# Mutational analysis of a nanobody against a RelE/ParE family toxin

The nanobody covered a largely helical surface of a bacterial RelE/ParE family toxin from a type II toxin-antitoxin system. On this surface, aliphatic side chains and tyrosines lay among charged residues. All structures and outcomes described here came from computation rather than measurement.

Target sequence: MRIQILDLAKEDLVAGYRFYEKQEAGLGAYFLRHLYTDIDGLAITAGTHLKPYRHFHRALSKRFPFAIFYTVEDKVVKVRAITDCCRRPSWIRRHLRGA

Starting nanobody sequence: QVQLVESGGGLVQPGGSLRLSCAASGFTLDDYRIIGLGWFRQAPGQGLEAVAAIFVRIDFTYYADSVKGRFTISRDNSKNTLYLQMNSLRAEDTAVYYCAADFYGRGSPGPGRSYWGQGTLVTVSS

The two are predicted to dock like this:
Amino acid sequence: MRIQILDLAKEDLVAGYRFYEKQEAGLGAYFLRHLYTDIDGLAITAGTHLKPYRHFHRALSKRFPFAIFYTVEDKVVKVRAITDCCRRPSWIRRHLRGA
Amino acid sequence: QVQLVESGGGLVQPGGSLRLSCAASGFTLDDYRIIGLGWFRQAPGQGLEAVAAIFVRIDFTYYADSVKGRFTISRDNSKNTLYLQMNSLRAEDTAVYYCAADFYGRGSPGPGRSYWGQGTLVTVSS
Repeated sequence: MRIQILDLAKEDLVAGYRFYEKQEAGLGAYFLRHLYTDIDGLAITAGTHLKPYRHFHRALSKRFPFAIFYTVEDKVVKVRAITDCCRRPSWIRRHLRGA
Repeated sequence: QVQLVESGGGLVQPGGSLRLSCAASGFTLDDYRIIGLGWFRQAPGQGLEAVAAIFVRIDFTYYADSVKGRFTISRDNSKNTLYLQMNSLRAEDTAVYYCAADFYGRGSPGPGRSYWGQGTLVTVSS
């Protein structure tokens, strides 16, 4: 399947990059490398993950405490949001409304 | 096989400008495996500092706070070259500047790989 990262998820990745880069030079790029790897893995595993938030599949990053929310539409995996797993469910639901 | 070659460094007065170039070979600047393309610098006795970077896949351009508004990163895919336009230079910008490409990829079962140029010296004399 083809993968598309939508605008909210791009913004989420930028926020993650900024957070980790402030902790240590180079850590932001390290974060993106692992998130990109997790996202690209969805070309194989898409549709197998649970939907804890109605319409959105949730996949967990292997290296970072982040969840990848996506939908599958017309054989395209659309990555809609990427959230810190420590966020409250109410925050996640609100964030996903912008997805 | 991957090679990055910086040029354009030199001696400049405070308030002056320089444009650094980074010619890439062995890959194209629009390669989908690229995490980021960037400029780093290292002043004497200091660690590496990320100066500016382009993260194409997420439409994001990063600048260190110390260079925002003065430096502009850009690329010309037809020339396979990354640029750093440096304006309003200050003594604290004195450093060796490195071009870097950071990769991730399906064809590399280990993690991605970073490639670095050999550096070009920028000296801003007071």

Residues were numbered sequentially along each chain, without an antibody numbering scheme. Each candidate was made from, and compared with, the parent sequence, meaning the best design up to that point. All mutations were in the binder.

## The loops facing target Leu32, Arg33 and Tyr36

The first candidate carried Y104P in CDR3, replacing a tyrosine that lay against target Arg33 and Tyr36 and hydrogen-bonded to Asp40. The Y104P form was predicted to grip the target about as tightly as the parent sequence, and was not kept. Proline made no stable target contact, and binder Ile35 lost its contact with target Leu32. The tyrosine's interactions apparently brought little net benefit in this setting.

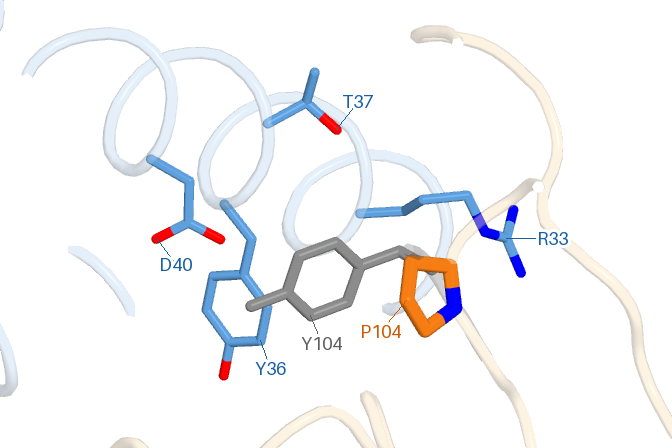
Y104P is shown with target Arg33, Tyr36, Thr37 and Asp40, the old side chain in gray, the new one in orange and the target residues in blue. Dashes in these pictures mark polar contacts in a single prediction; the discussion ignores those that don't recur across predictions.

I35V/G112F shortened CDR1 Ile35, which rested on target Leu32, Arg33 and Tyr36, and added a ring at CDR3 Gly112, which only grazed target Arg33. With these mutations, predicted binding improved, and the candidate became the parent sequence. Val35 retained target Arg33 and Tyr36, while Phe112 settled against Arg33. An aromatic ring can pack favorably along an arginine, but this comparison could not assign the gain to either mutation.

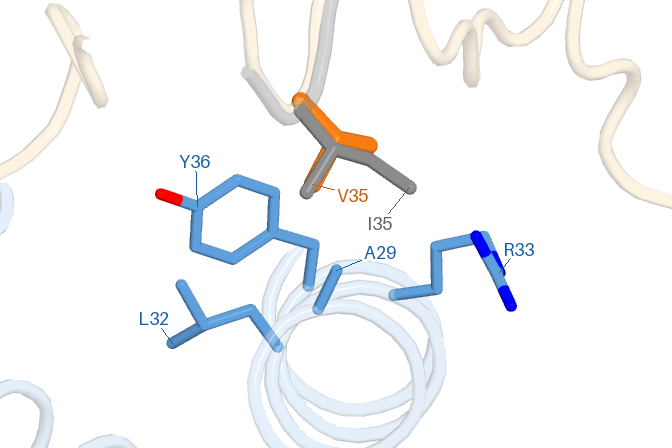
I35V is shown with target Ala29, Leu32, Arg33 and Tyr36.

I58V/F112M trimmed CDR2 Ile58, nestled among target Lys10, Leu13, Leu32 and Tyr36, and replaced the phenylalanine lying on target Arg33. All told, the variant was expected to bind far more weakly, and it was discarded. No reliable binding arrangement emerged. Valine may have underfilled the hydrophobic patch, although its effect could not be separated from that of the methionine.

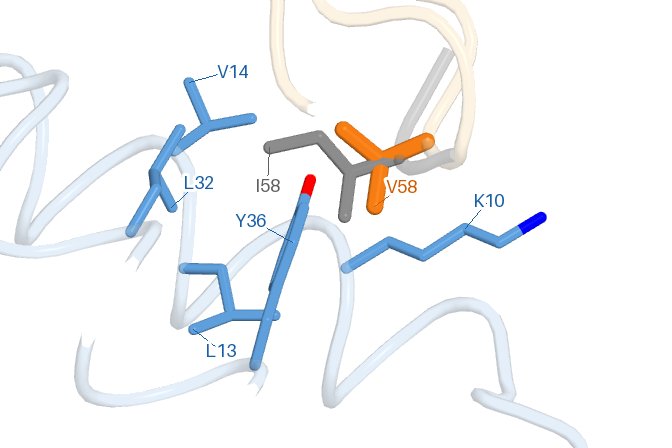
I58V is overlaid on the parent pose beside target Lys10, Leu13, Val14, Leu32 and Tyr36.

## Around target Tyr17 and Arg33

G36Q introduced a polar side chain at CDR1 Gly36, which had no persistent target contact. In this mutant, modelled binding was essentially preserved, and the parent sequence stood. Gln36 packed against target Tyr17 and hydrogen-bonded to it. The binder shifted, bringing its Phe55 onto target Val14 and its Tyr62 onto target Arg18, but giving up contacts with target Ile5 and Leu32 and the salt bridge from binder Asp59 to target Lys10. These gains and losses may have cancelled.

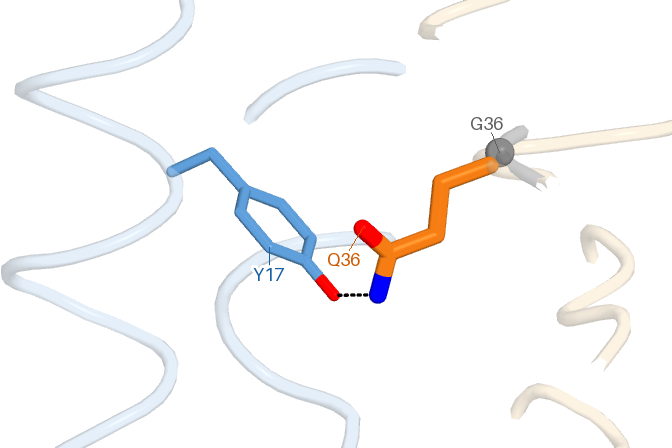
G36Q is shown with target Tyr17, with the parent binder overlaid on the new pose.

D102L/S114T altered two CDR3 residues: Asp102, which formed a salt bridge with target Arg33, and Ser114, which brushed the same arginine. When the pair was applied, computed binding fell sharply, and both were dropped. In a shifted pose, Leu102 scarcely reached target Tyr17, Thr114 had no stable partner, and contacts with target Ile5 and Arg18 were lost elsewhere. Removal of the charge pair was a plausible cause.

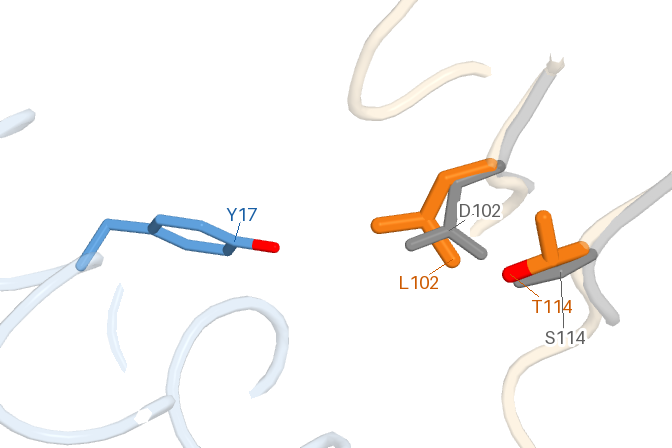
D102L/S114T is shown with target Tyr17, with the parent binder overlaid on the new pose.

F60L/D102I replaced CDR2 Phe60, which covered target Val14, Tyr17 and Arg18, together with the aspartate paired with target Arg33. Once both mutations were made, the binder was predicted to hold the target far more loosely than the parent sequence did, and it was rejected. The complex could not be modelled with confidence. Either the lost ring or the lost charge could have been responsible.

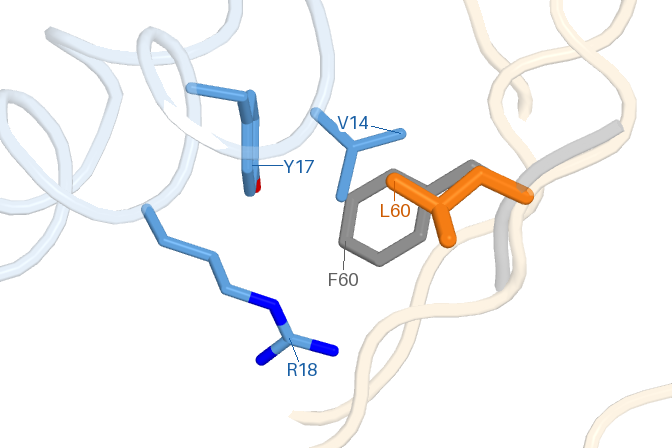
F60L is overlaid on the parent pose beside target Val14, Tyr17 and Arg18.

D102I alone exchanged the acidic partner of target Arg33 for a branched hydrocarbon. This form was computed to grip the target far less tightly and was set aside. It too lacked a dependable pose, so D102I was sufficient for a large loss without F60L. Every hydrophobic replacement of binder Asp102 had fared badly, suggesting that its carboxylate helped to position CDR3 against the target.

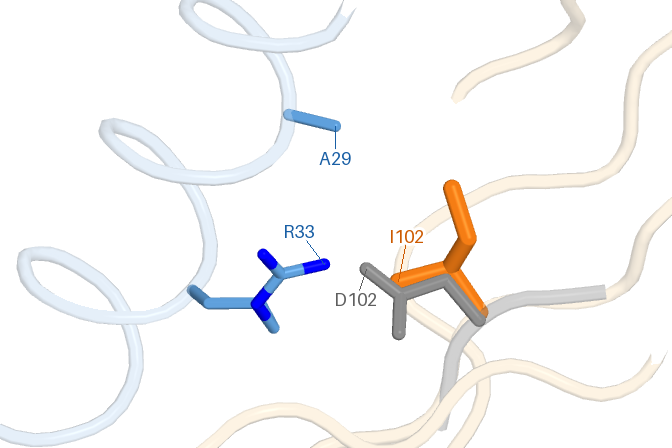
D102I is overlaid on the parent pose beside target Ala29 and Arg33.

## CDR contacts along the helix from target Ala29 to Asp40

Y104K placed a positive charge at binder Tyr104, which in this parent sequence leaned on target Tyr36. The prediction was that binding would be compromised, and tyrosine was retained. Lys104 still touched target Tyr36 and added a salt bridge to Asp40, so the contacts did not explain the decline. An exposed charge pair may not repay the cost of displacing water and ordering a flexible side chain.

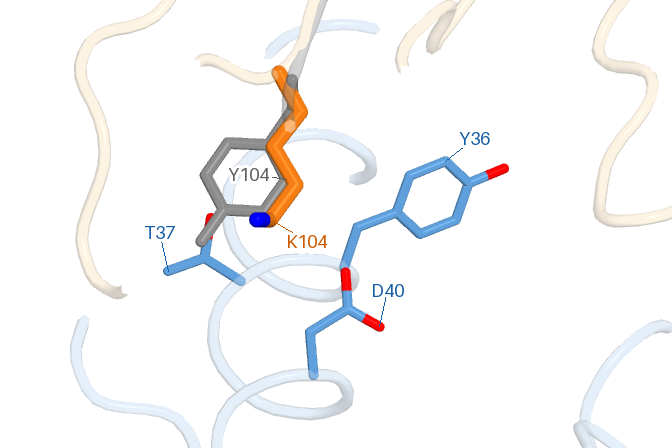
Y104K is shown with target Tyr36, Thr37 and Asp40.

G36Q/G105L replaced glycines in CDR1 and CDR3, neither of which had a steady partner on the target. Overall, the variant was predicted to bind more strongly, and it became the parent sequence. Gln36 hydrogen-bonded to target Tyr17 and touched Ala29, whereas Leu105 made no lasting contact. As the pose shifted, binder Val35, Phe55 and Tyr62 gained target Ala29, Val14 and Arg18, respectively, while binder Arg57 left target Ile5 and binder Ile58 left target Leu32 and Tyr36. Because G36Q alone had been neutral, Leu105 appeared to contribute, perhaps by restricting the shape of CDR3. Whether it needed Gln36 was not tested.

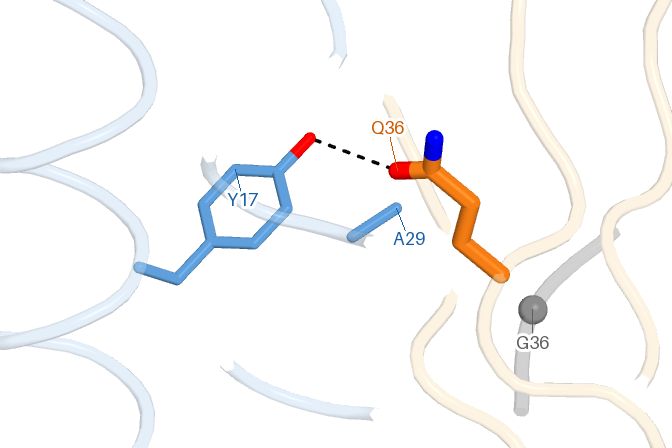
G36Q is shown with target Tyr17 and Ala29.

F55W/F112M enlarged CDR2 Phe55, seated on target Val14, Tyr17 and Leu32, and removed the CDR3 ring beside target Arg33. In this mutant, modelled binding was greatly diminished, and neither mutation was kept. Met112 still reached target Arg33, but the binder moved: Trp55 now met target Ala29, Leu32 and Arg33, the very residues that binder Val35 lost. The bulkier ring may have displaced its neighbor, although F112M, present in both this and an earlier large loss, could not be excluded.

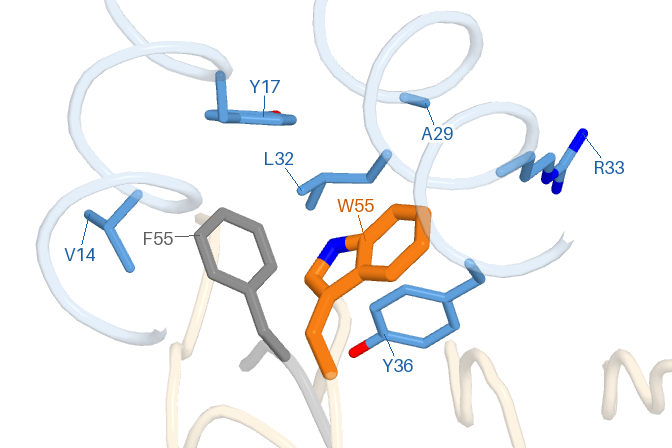
F55W is shown with target Val14, Tyr17, Ala29, Leu32, Arg33 and Tyr36.

## CDR2 and the helix bearing target Val14

D59G removed the side chain of CDR2 Asp59, which had no consistent target contact in this parent sequence. With it applied, expected binding dropped steeply, and aspartate was retained. The variant could not be placed reliably on the target. Direct contacts offered no explanation, but glycine may have loosened the loop presenting binder Ile58 and Phe60.

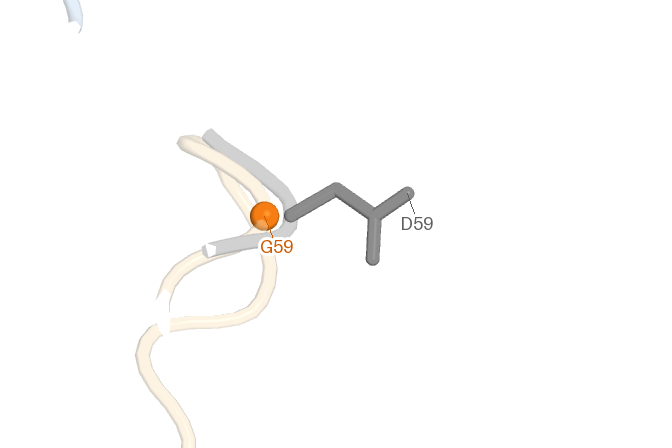
D59G is shown with no target residue near enough to be drawn.

F60M substituted a flexible thioether for binder Phe60, by then in contact only with target Val14. Once it was made, the binder was predicted to grip more tightly than the parent sequence, which it replaced. Met60 extended across target Lys10, Glu11 and Val14. Its unbranched chain probably followed the helix surface better than a rigid ring, reaching the nonpolar portions of the charged residues.

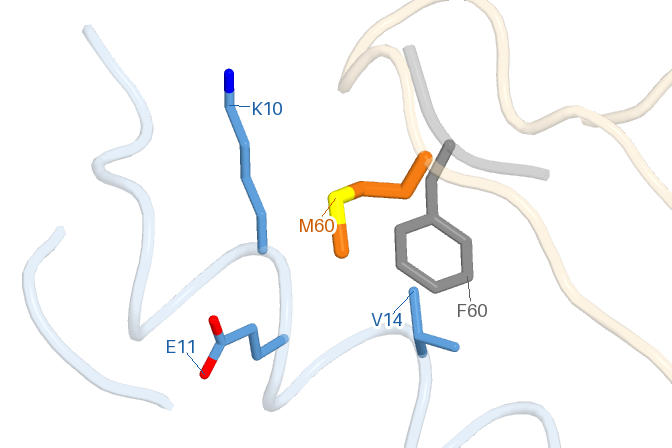
F60M is shown with target Lys10, Glu11 and Val14.

M60Y put a phenolic ring in place of the methionine spanning target Lys10, Glu11 and Val14. The M60Y form was modelled as holding the target less tightly, so methionine stayed. Tyr60 touched only target Val14, as phenylalanine had, supporting the inference that flexibility suited this site better than aromatic bulk.

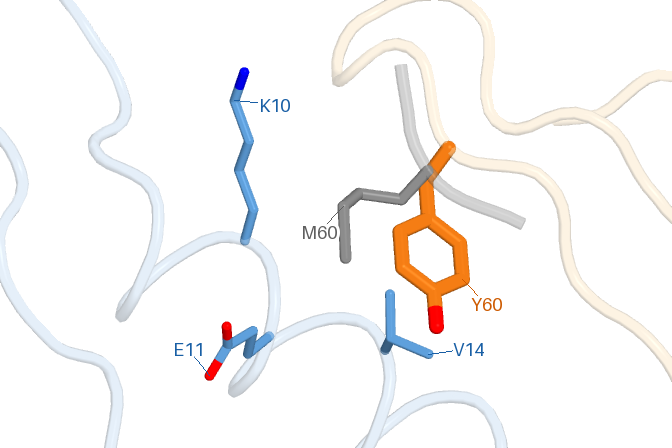
M60Y is shown with target Lys10, Glu11 and Val14.

## The CDR3 rings beside target Arg33

Y104F removed the hydroxyl of binder Tyr104, which now lay on target Arg33 and hydrogen-bonded to its backbone and to Thr37. Predicted binding was practically untouched, and the parent sequence was retained. Phe104 lacked those hydrogen bonds but packed against target Arg33 and Tyr36. As with proline earlier, the tyrosine's polar contacts seemed dispensable.

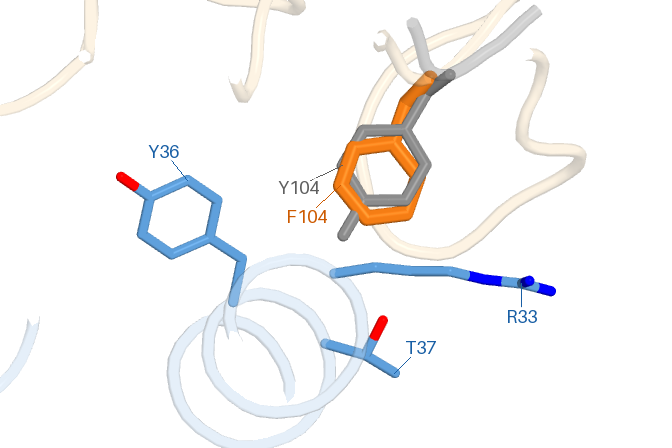
Y104F is shown with target Arg33, Tyr36 and Thr37.

M60F/F112G restored two starting residues, removing the methionine on target Lys10, Glu11 and Val14 and the ring on target Arg33. On balance, the variant was computed to bind more weakly and was not adopted. Phe60 reached only target Val14 and Gly112 merely skimmed target Arg33. A regained salt bridge between binder Asp102 and target Arg33 evidently did not compensate.

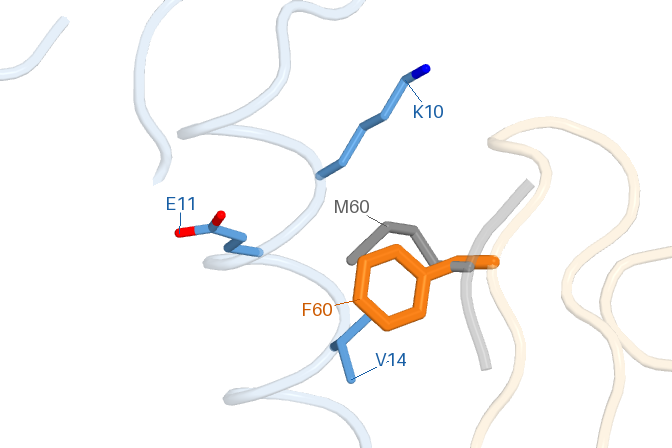
M60F is shown with target Lys10, Glu11 and Val14.

F112G alone removed the ring lying on target Arg33 while leaving binder Met60 in place. In this mutant, predicted binding was about preserved, and the parent sequence remained unchanged. Gly112 made only glancing contact with the arginine, so the ring appeared to add little, and the preceding loss was most likely due to M60F. The result also hinted that I35V had driven the early gain, although the surrounding sequence had since changed.

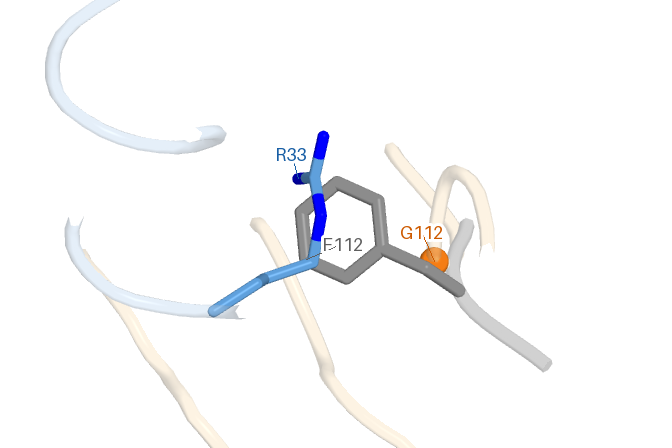
F112G is shown with target Arg33.

## The interface as a whole

The best design carried I35V/G36Q/F60M/G105L/G112F. It was predicted to bind far better than the starting nanobody, and its interface was modelled with confidence.

Final nanobody sequence: QVQLVESGGGLVQPGGSLRLSCAASGFTLDDYRIVQLGWFRQAPGQGLEAVAAIFVRIDMTYYADSVKGRFTISRDNSKNTLYLQMNSLRAEDTAVYYCAADFYLRGSPGPFRSYWGQGTLVTVSS

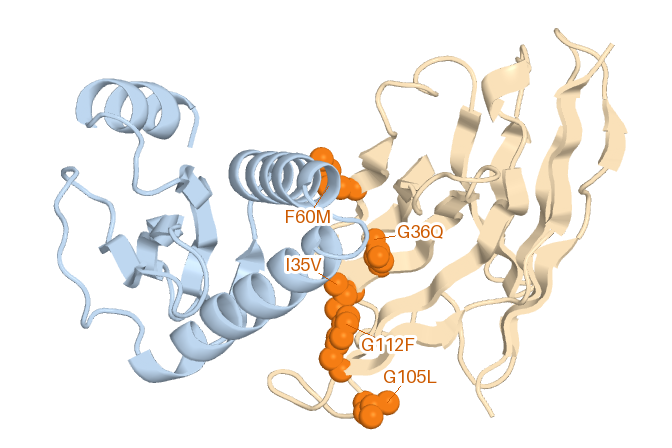
The whole final complex is shown with the target in pale blue, the binder in pale orange and the side chains that differ from the start as orange spheres.

The predictions favored a binder that laid moderately sized hydrophobic side chains along the target's helices. Binder Val35 covered target Leu32 and Tyr36; binder Phe55 covered Val14, Tyr17 and Leu32; and binder Ile58 covered Ile5, Lys10 and Leu13. The best-isolated gain came at binder position 60, where flexible methionine outperformed both phenylalanine and tyrosine. Binder Gln36 supplied a hydrogen bond to target Tyr17, but improved the prediction only in combination with Leu105.

Polar contacts surrounded this core, although several were never varied. Binder Arg57 paired with target Asp40, binder Ser108 hydrogen-bonded to target Thr37 and Asp40, and framework Asp65 paired with target Arg18 and Lys22. The predictions also favored keeping binder Asp59 and Asp102, even though neither held a steady target contact in the final model.

Binder positions 104 and 112 were more tolerant, accepting proline or phenylalanine at the former and glycine at the latter in the sequences tested. The predictions disfavored lysine at 104, glycine at 59 and hydrophobic residues at 102, as well as a smaller residue at 58 or a larger ring at 55, each tested only alongside methionine at 112.